One tyrosine stands out on this target: it is the only one in the chain, and it sits on a helix at the edge of the site, offering a broad ring for a binder to lean on. The target is bacterial 3,4-dihydroxy-2-butanone-4-phosphate synthase, an enzyme of riboflavin biosynthesis. Every structure and every binding outcome described here is computed, not measured.

Target sequence: MEEIIKALRNNEIIIVTDDEDRENEADMVCAGENVTGEMINIMAKYARGLICTPIGKNIAKQFDLDMMVQNNTDNHETAFTVSIDHVNTETGISAFERAETIRALADNNTKASDFRRPGHVFPLIAKDKGVLVREGHTEATVDLMRISNLKEIGLCCEIMADDG
Starting minibinder sequence: ERVSLNPKSDSKNTIYIVEIDRKTKSFKAFLLVIEDEDISLEEFLQKIIKALKNGKLPKSEDYELVFII

A model of the two together, with the target as the first chain:
Amino acid sequence: MEEIIKALRNNEIIIVTDDEDRENEADMVCAGENVTGEMINIMAKYARGLICTPIGKNIAKQFDLDMMVQNNTDNHETAFTVSIDHVNTETGISAFERAETIRALADNNTKASDFRRPGHVFPLIAKDKGVLVREGHTEATVDLMRISNLKEIGLCCEIMADDG
Amino acid sequence: ERVSLNPKSDSKNTIYIVEIDRKTKSFKAFLLVIEDEDISLEEFLQKIIKALKNGKLPKSEDYELVFII
């Protein structure tokens, strides 16, 4: 684990996977605190899944990030909030703009009014007790940020198989 | 040259993997060092995904398992 903590603190991308009894989900994961557009470009090009931003509940409260839907019918009950873009971005979709939006979640000077809604960054709210209560990649990402003494803001993106 | 998952890293041929252990509700970590200079990152990731579908990472000349933590 110490090598994993060092990698995350050095702005490196890791792979997070389920154990043997699951259907093969593997995500690229990194910290959001100092994320770069280059890291987002790697996820977009090589993982090709939806890039999401797992966050702790206190971060969601700080920025008034409400659930995207009231009745979650998703098969995995993933806790999407409304999507966001930082007000300083233009379209908000470029890798550098998404990185700017995500880093703003970690900036002590950012206010909830600094985000446009909807946008191109997709926060996910992790359960408070993490993988102890829900063994999902959302909770794992935030747990790994917490273990690494980083703000509870991460990125995850599923690595898609060639056959879909 | 192969594109690295972490091109600015001092250990750019290294891939860090964390497995969620659902039975213990904890993490198991391990390190892969890629030694095959001809494999692309795309090819390597697809091999990892296929290995995970079978419940284990493959033993291959394309990477080396250095640690299981």

That tyrosine is Tyr46. Beside it, the target shows a strand from Ile14 to Asp18, greasy at one end and acidic at the other, with Asp19 and Glu20 just beyond. The binder lays its own first strand, residues 15 to 21, along this one, and backbone hydrogen bonds join the two. Its second strand reaches target Val131, Leu132 and Leu144, and its first helix covers target Ile159 to Asp162. This starting design is the first parent sequence, and each mutant below is compared with the parent sequence of the moment.

The first mutant is F67L/I68L, at the tail of the binder. In the parent sequence, neither Phe67 nor Ile68 holds a steady contact with the target. Note on F67L/I68L: predicted binding goes up. Leu68 now rests against target Glu3, while Leu67 still touches nothing. The new contact at 68 may help, but the mutations come as a pair, so neither earns the credit alone. Both carry forward.

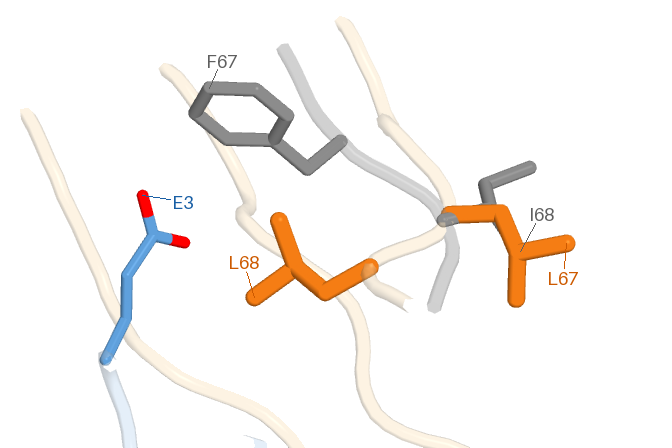
F67L/I68L near target Glu3, with the old side chains in gray, the new ones in orange and the target's residue in blue. The close-ups each come from a single predicted structure, whose polar contacts are dashed; only those that persist from model to model count as bonds in the text.

Next comes E1R/L52V. Glu1 makes no steady contact; Leu52, in the loop after the helix, only grazes target Thr17, Asn24 and Ala26. Carrying E1R/L52V, the complex is predicted to be less stable than that of the parent sequence. Val52 settles against target Asn24 and Glu25, and Arg1 touches nothing. These contacts do not explain the loss. The parent sequence stays.

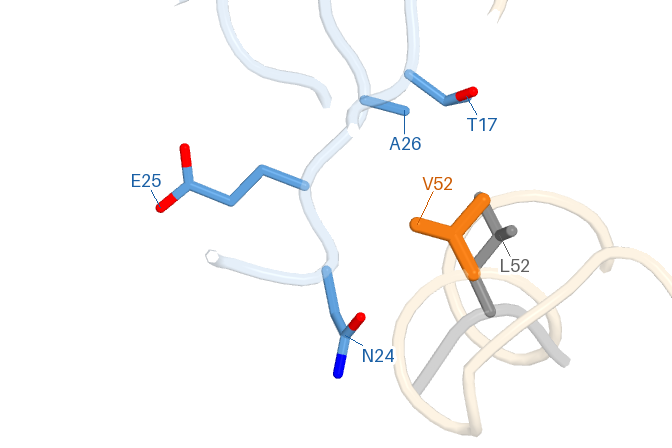
L52V, from the E1R/L52V mutant, beside target Thr17, Asn24, Glu25 and Ala26.

The F30Y/L52V mutant keeps the same change at 52 and adds one at Phe30, on the second strand, which has no steady target contact. If F30Y/L52V is made, the binder is predicted to bind the target worse. Val52 now rests on target Thr17, Asn24 and Glu25, while Tyr30 still finds no partner. One possible reason is that tyrosine's polar group gains nothing from the target here. The parent sequence stays.

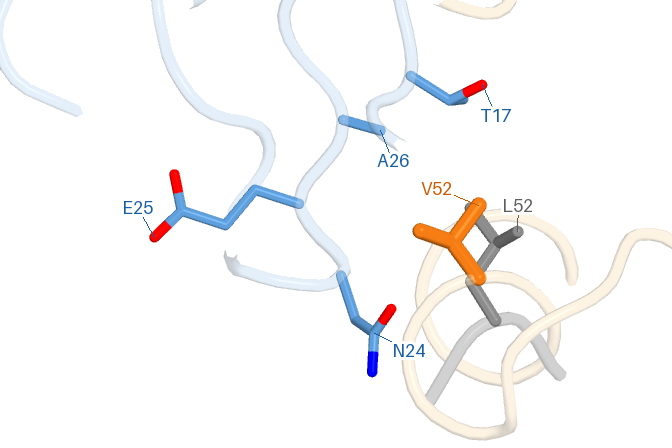
L52V, from the F30Y/L52V mutant, beside target Thr17, Asn24, Glu25 and Ala26.

In E1R/V33K/I49K, Glu1 and Val33 lack steady contacts, but Ile49, on the helix, packs against target Ile159 and Ala161. Carrying these mutations, the binder is predicted to form a weaker interaction with the target than the parent sequence does. Lys49 hydrogen-bonds to the backbone of target Asn24 and Ile159 but gives up Ala161; Arg1 and Lys33 touch nothing. A charged side chain probably suits this greasy spot poorly, though the three mutations are not separated. None is kept.

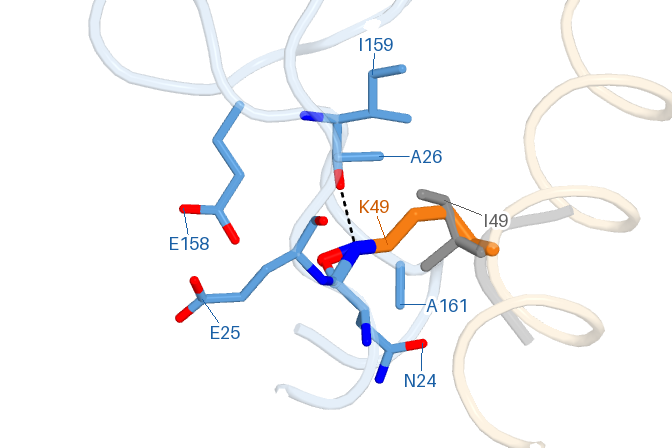
I49K near target Asn24, Glu25, Ala26, Glu158, Ile159 and Ala161.

The mutant I17Y/E19M/L41Y changes two strand residues and one on the helix. Ile17 grazes target Ile15 and Thr17, Glu19 lies against Asp19, and Leu41 packs on Tyr46. Relative to the parent sequence, I17Y/E19M/L41Y is predicted to make the interaction much weaker. Tyr17 holds Ile15 and Thr17 and adds a hydrogen bond to Thr17, and Met19 touches Asp18 and Asp19, but Tyr41 loses its steady contact. That lost greasy contact with Tyr46 may be part of the cost. The parent sequence stays.

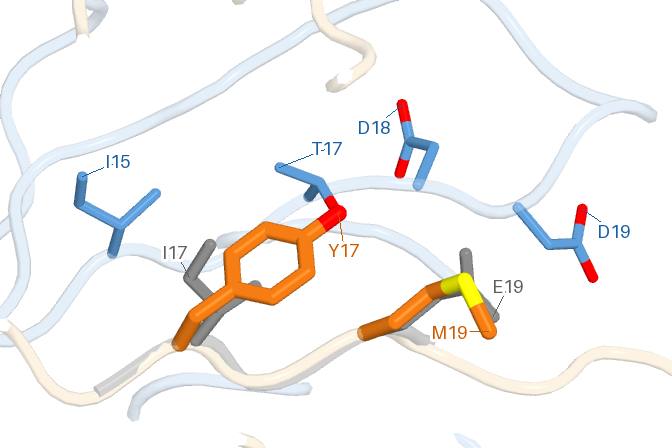
I17Y and E19M near target Ile15, Thr17, Asp18 and Asp19.

V3A/L52V trims two side chains: Val3, which packs on target Tyr46, and Leu52, which grazes Thr17, Asn24 and Ala26. Note on V3A/L52V: predicted binding stays about where it was. Ala3 now only skims Tyr46, and Val52 rests on Asn24 and Glu25. The binder's Leu45 picks up a contact with Tyr46, which may make up for the trimmed Val3. Neither mutation is adopted.

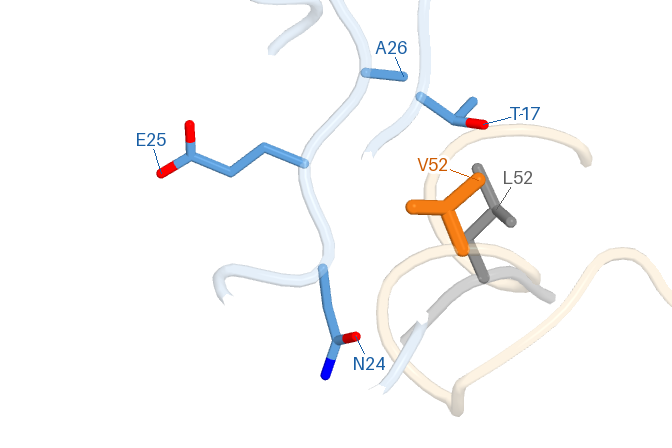
L52V, from the V3A/L52V mutant, beside target Thr17, Asn24, Glu25 and Ala26.

I15P/K25M touches both central strands. The binder's Ile15 packs on the target's Ile15, while Lys25 forms a salt bridge with Glu135, packs on Leu132 and hydrogen-bonds to its backbone. Carrying I15P/K25M, the complex is predicted to be far less stable than that of the parent sequence. The model no longer settles on a trustworthy arrangement, so there are no new contacts to read. Proline tends to disrupt strands and methionine cannot replace lysine's charge; either could contribute. The parent sequence stays.

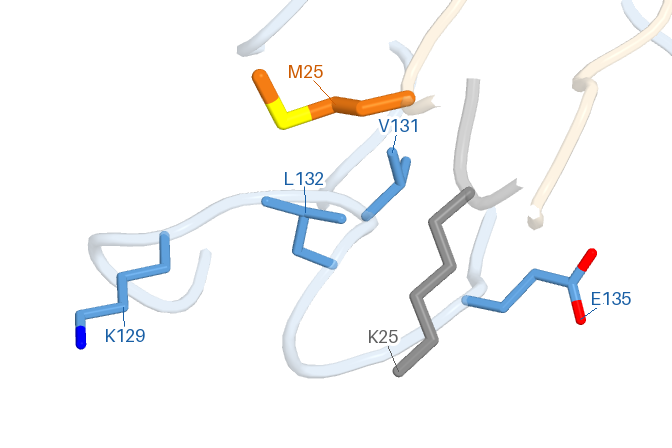
K25M near target Lys129, Val131, Leu132 and Glu135.

The next mutant is V3A/I17L/A29P. Val3 packs on target Tyr46, Ile17 grazes Ile15 and Thr17, and Ala29, on the second strand, touches Ile4. If V3A/I17L/A29P is made, the binder is predicted to bind the target better. Ala3 barely reaches Tyr46, but Leu17 packs firmly on Ile15 and Thr17, and Pro29 covers both Met1 and Ile4. The added greasy contact at 17 and 29 is a plausible reason, though no mutation is tested alone. All three join the parent sequence.

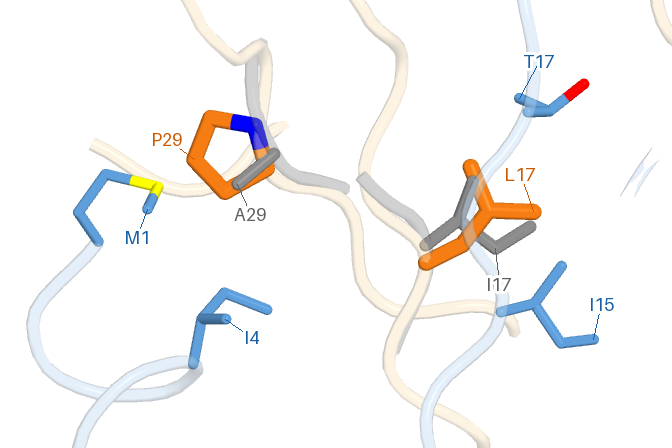
I17L and A29P near target Met1, Ile4, Ile15 and Thr17.

In N6D/V18F, Asn6 lies against target Glu12 and its side chain hydrogen-bonds to the backbone of Ile13. Val18 packs on Ile4 and pairs through its backbone with Ile15 and Thr17. Carrying N6D/V18F, the binder is predicted to form a far weaker interaction than the parent sequence does. Phe18 keeps its backbone bonds and reaches Ile4, Ile14 and Val16, while Asp6 loses the bond to Ile13 and places its negative charge close to Glu12. That repulsion is a likely part of the trouble. The parent sequence stays.

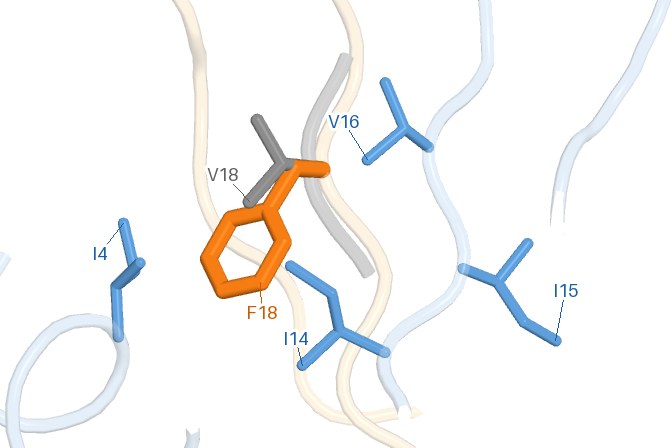
V18F near target Ile4, Ile14, Ile15 and Val16.

L5F/V18M/I20P changes three greasy residues. Leu5 packs on target Ile13 and Met28; Val18 packs on Ile4 and pairs with Ile15 and Thr17; Ile20 packs on Val16 and Ala140 and pairs with Thr17 and Asp19. Relative to the parent sequence, this mutant is predicted to make the interaction much weaker. Phe5 has no steady contact. Met18 keeps its pairing and touches Met1, Ile4 and Val16. Pro20 meets Thr17, Asp18 and Val133 but loses both backbone partners, as might be expected of a residue poorly suited to strand pairing. Nothing is kept.

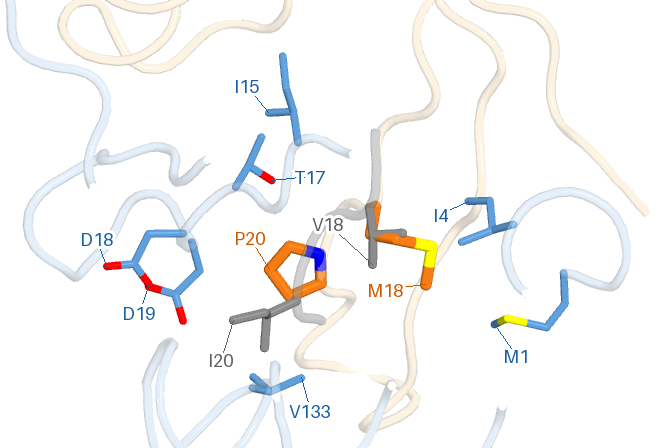
V18M and I20P near target Met1, Ile4, Ile15, Thr17, Asp18, Asp19 and Val133.

I49L/L52V makes two conservative swaps. Ile49 packs on target Ala26, Ile159 and Ala161; Leu52 packs on Thr17 and makes a backbone hydrogen bond to Asn24. Note on I49L/L52V: binding is predicted to stay about the same. Leu49 covers Ile159, Met160 and Ala161, and Val52 touches Thr17, Asn24 and Glu25 without the backbone bond. One greasy side chain seems able to stand in for another here. The parent sequence stays.

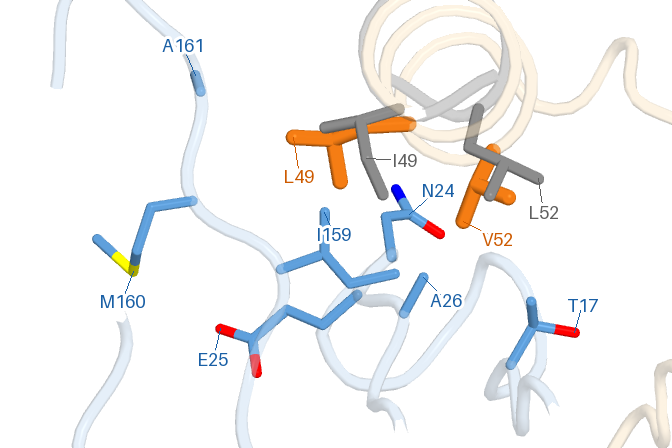
I49L and L52V near target Thr17, Asn24, Glu25, Ala26, Ile159, Met160 and Ala161.

With E19Q/L52V, Glu19 starts out against target Asp19, and Leu52 against Thr17 with its backbone bond to Asn24. Carrying E19Q/L52V, the complex is predicted to be about as stable as that of the parent sequence. Gln19 only skims Thr17, Asp18 and Asp19, and Val52 rests on Asn24 and Glu25, its backbone bond gone. Elsewhere, the binder's Lys53 gains a salt bridge with Glu158, which may offset the losses. Neither mutation is adopted.

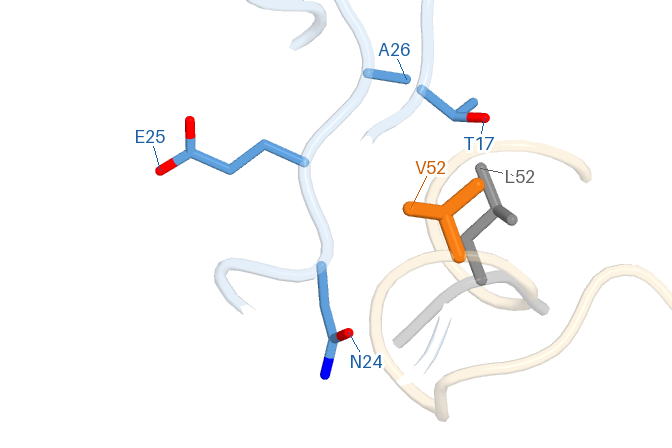
L52V, from the E19Q/L52V mutant, beside target Thr17, Asn24, Glu25 and Ala26.

In I15L/Y16V/G55L, the binder's Ile15 packs on the target's Ile15. Tyr16 spans Glu3, Ile4, Ala7 and Ile14 and pairs with the backbone of Ile15, and Gly55 makes a backbone hydrogen bond to Asn24. If I15L/Y16V/G55L is made, the binder is predicted to bind far worse. Leu15 keeps its contact, but Val16 holds only Ile14 and the backbone pairing, and Leu55 merely brushes Asn24. Valine is probably too small to cover what tyrosine covered. The parent sequence stays.

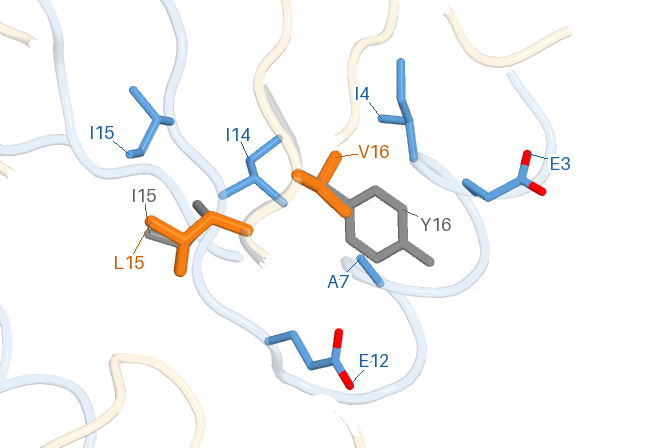
I15L and Y16V near target Glu3, Ile4, Ala7, Glu12, Ile14 and Ile15.

N6L/Y16W revisits two of these positions. Asn6 touches target Glu12 and hydrogen-bonds to the backbone of Ile13; Tyr16 covers Glu3, Ile4, Ala7 and Ile14. Carrying N6L/Y16W, the binder is predicted to form a far weaker interaction than the parent sequence does. Trp16 keeps all of tyrosine's contacts and adds a hydrogen bond to Glu12, whereas Leu6 packs on Ile13 and has no polar group to replace the lost bond. The change at 6 looks the likelier cause, but the pair is not separated. Neither is kept.

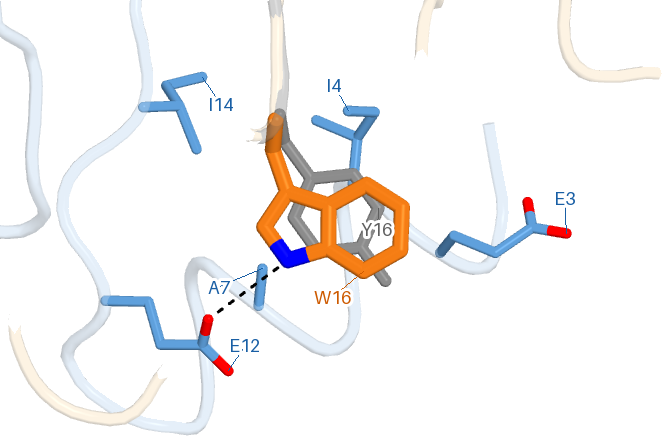
Y16W near target Glu3, Ile4, Ala7, Glu12 and Ile14.

P7F/L17Y/E42D starts from Pro7 on target Ile42, Leu17 on Ile15 and Thr17, and Glu42 on Tyr46. Relative to the parent sequence, P7F/L17Y/E42D is predicted to make the interaction much weaker. Yet Phe7 reaches Ile13, Met39 and Ile42, Tyr17 adds a hydrogen bond to Thr17, and Asp42 adds a salt bridge with Arg48. The contacts at the mutated positions do not explain the drop, though Asn6 loses its bond to Ile13. The parent sequence stays.

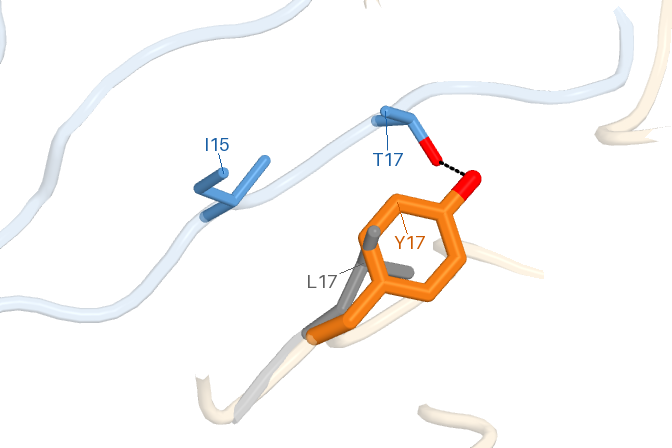
L17Y near target Ile15 and Thr17.

F27L/E61K shortens a side chain on the second strand and reverses a charge in a distant loop. Phe27 packs on target Met1, Val131, Ala140, Asp143, Leu144 and Ile147; Glu61 touches nothing. Note on F27L/E61K: predicted binding goes up. Leu27 keeps only Val131, Ala140 and Leu144, and Lys61 still has no contact, but the binder's Ile20 gains Asp18, Glu135 and Gly136. Perhaps the smaller leucine lets its neighbors settle closer, although E61K cannot be ruled out as the source. Both carry forward.

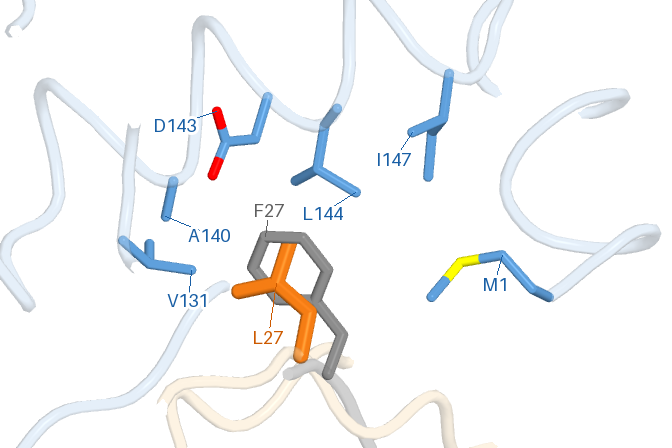
F27L near target Met1, Val131, Ala140, Asp143, Leu144 and Ile147.

In E19D/F30Q/G55F, Glu19 grazes target Thr17, Phe30 grazes Ile4, and Gly55 makes backbone hydrogen bonds to Thr17 and Asn24. Carrying these mutations, the complex is predicted to be far less stable than that of the parent sequence. Asp19 gains a hydrogen bond to Thr17 and Gln30 still skims Ile4, but Phe55 only brushes Glu20, and both backbone bonds vanish. A bulky ring probably fits badly where glycine sat. The parent sequence stays.

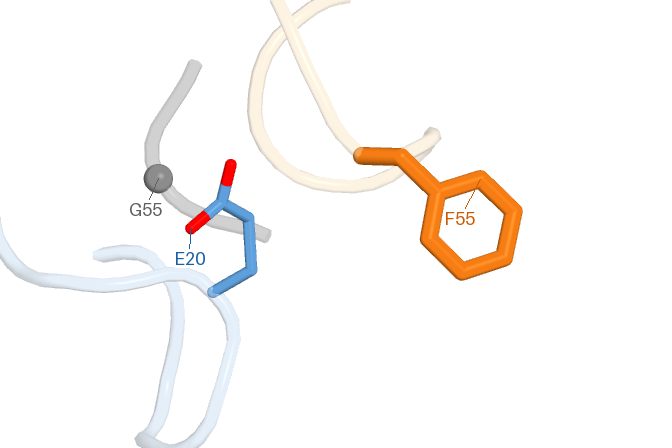
G55F near target Glu20, with the old binder laid onto the new pose.

I20P/Q46R/L68F strikes three contact residues. Ile20 packs on target Val16, Asp18, Glu135, Gly136, His137 and Ala140 and pairs with Thr17. Gln46 hydrogen-bonds to the backbone of Met160 and Asp162, and Leu68 rests on Glu3. If I20P/Q46R/L68F is made, the binder is predicted to bind far worse. Pro20 keeps only Val16, Arg46 lies close to the like-charged Arg48, and Phe68 still holds Glu3. The lost strand pairing at 20 is a likely contributor. None is kept.

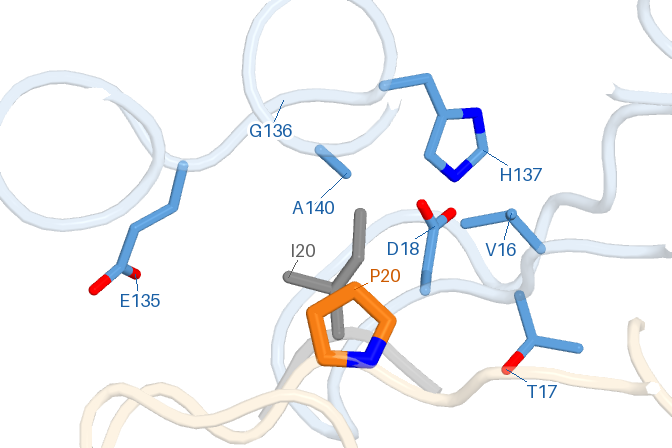
I20P near target Val16, Thr17, Asp18, Glu135, Gly136, His137 and Ala140.

I49M/K53L/L68E begins with Ile49 on target Ile159 and Ala161, Lys53 grazing Asn24, and Leu68 on Glu3. Carrying I49M/K53L/L68E, the binder is predicted to form a far weaker interaction than the parent sequence does. Met49 touches Ala26 and Ile159, Leu53 still grazes Asn24, and Glu68 loses its contact. Repulsion between Glu68 and Glu3 is one likely reason, though the mutations are not separated. The parent sequence stays.

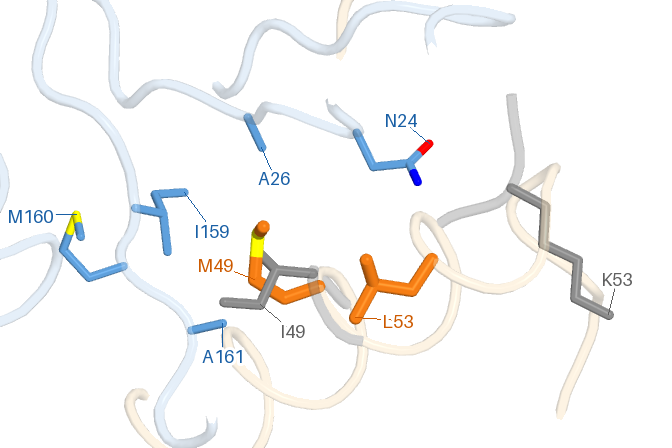
I49M and K53L near target Asn24, Ala26, Ile159, Met160 and Ala161.

The best design overall is therefore the parent sequence that took up F27L/E61K, on top of F67L/I68L and V3A/I17L/A29P. It is predicted to bind far better than the starting design, though whether it binds at all remains unknown.

Final minibinder sequence: ERASLNPKSDSKNTIYLVEIDRKTKSLKPFLLVIEDEDISLEEFLQKIIKALKNGKLPKSKDYELVLLI

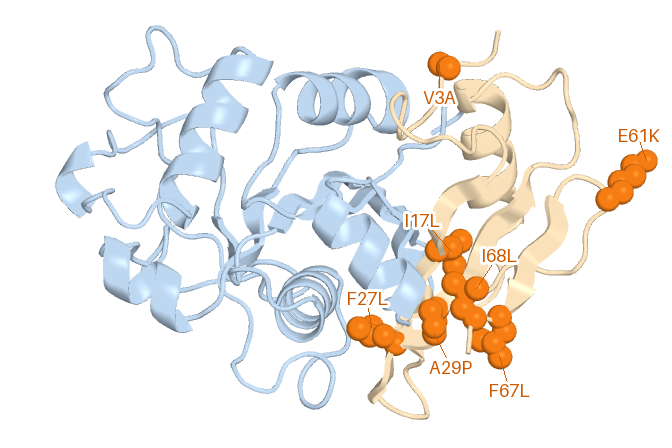
The whole final complex, with the target in pale blue, the binder in pale orange and the side chains that differ from the start shown as orange spheres.

What does this target want from a binder? The predictions favor a strand that pairs with target residues 15 to 17 and carries greasy side chains at 15, 17, 18 and 20, with a large aromatic one at 16. Proline appears in losing mutants at 15 and 20, yet sits in an improved one at 29, where no backbone bond to the target is at stake. On the second strand, leucine at 27 is enough to cover Val131, Ala140 and Leu144.

Around this core, polar and charged groups have specific jobs. Asn6 bonds to the backbone of Ile13, and both replacements tried there, acidic and greasy, come in much weaker mutants. Gln46 serves the backbone of Met160 and Asp162. Arg22, Lys25 and Lys50 answer the target's acidic residues, so positive charge belongs there.

On the helix, 49 appears to want a greasy side chain: leucine holds level, while lysine and methionine appear only in weaker mutants. Leu41 suits Tyr46. Position 3 tolerates alanine, and 52 may tolerate valine, which gives mixed results depending on its companions. Gly55 is best left small, and a negative charge facing Glu3 or Glu12 is best avoided. Since every mutant combines mutations, these are leanings to test one at a time, not settled rules.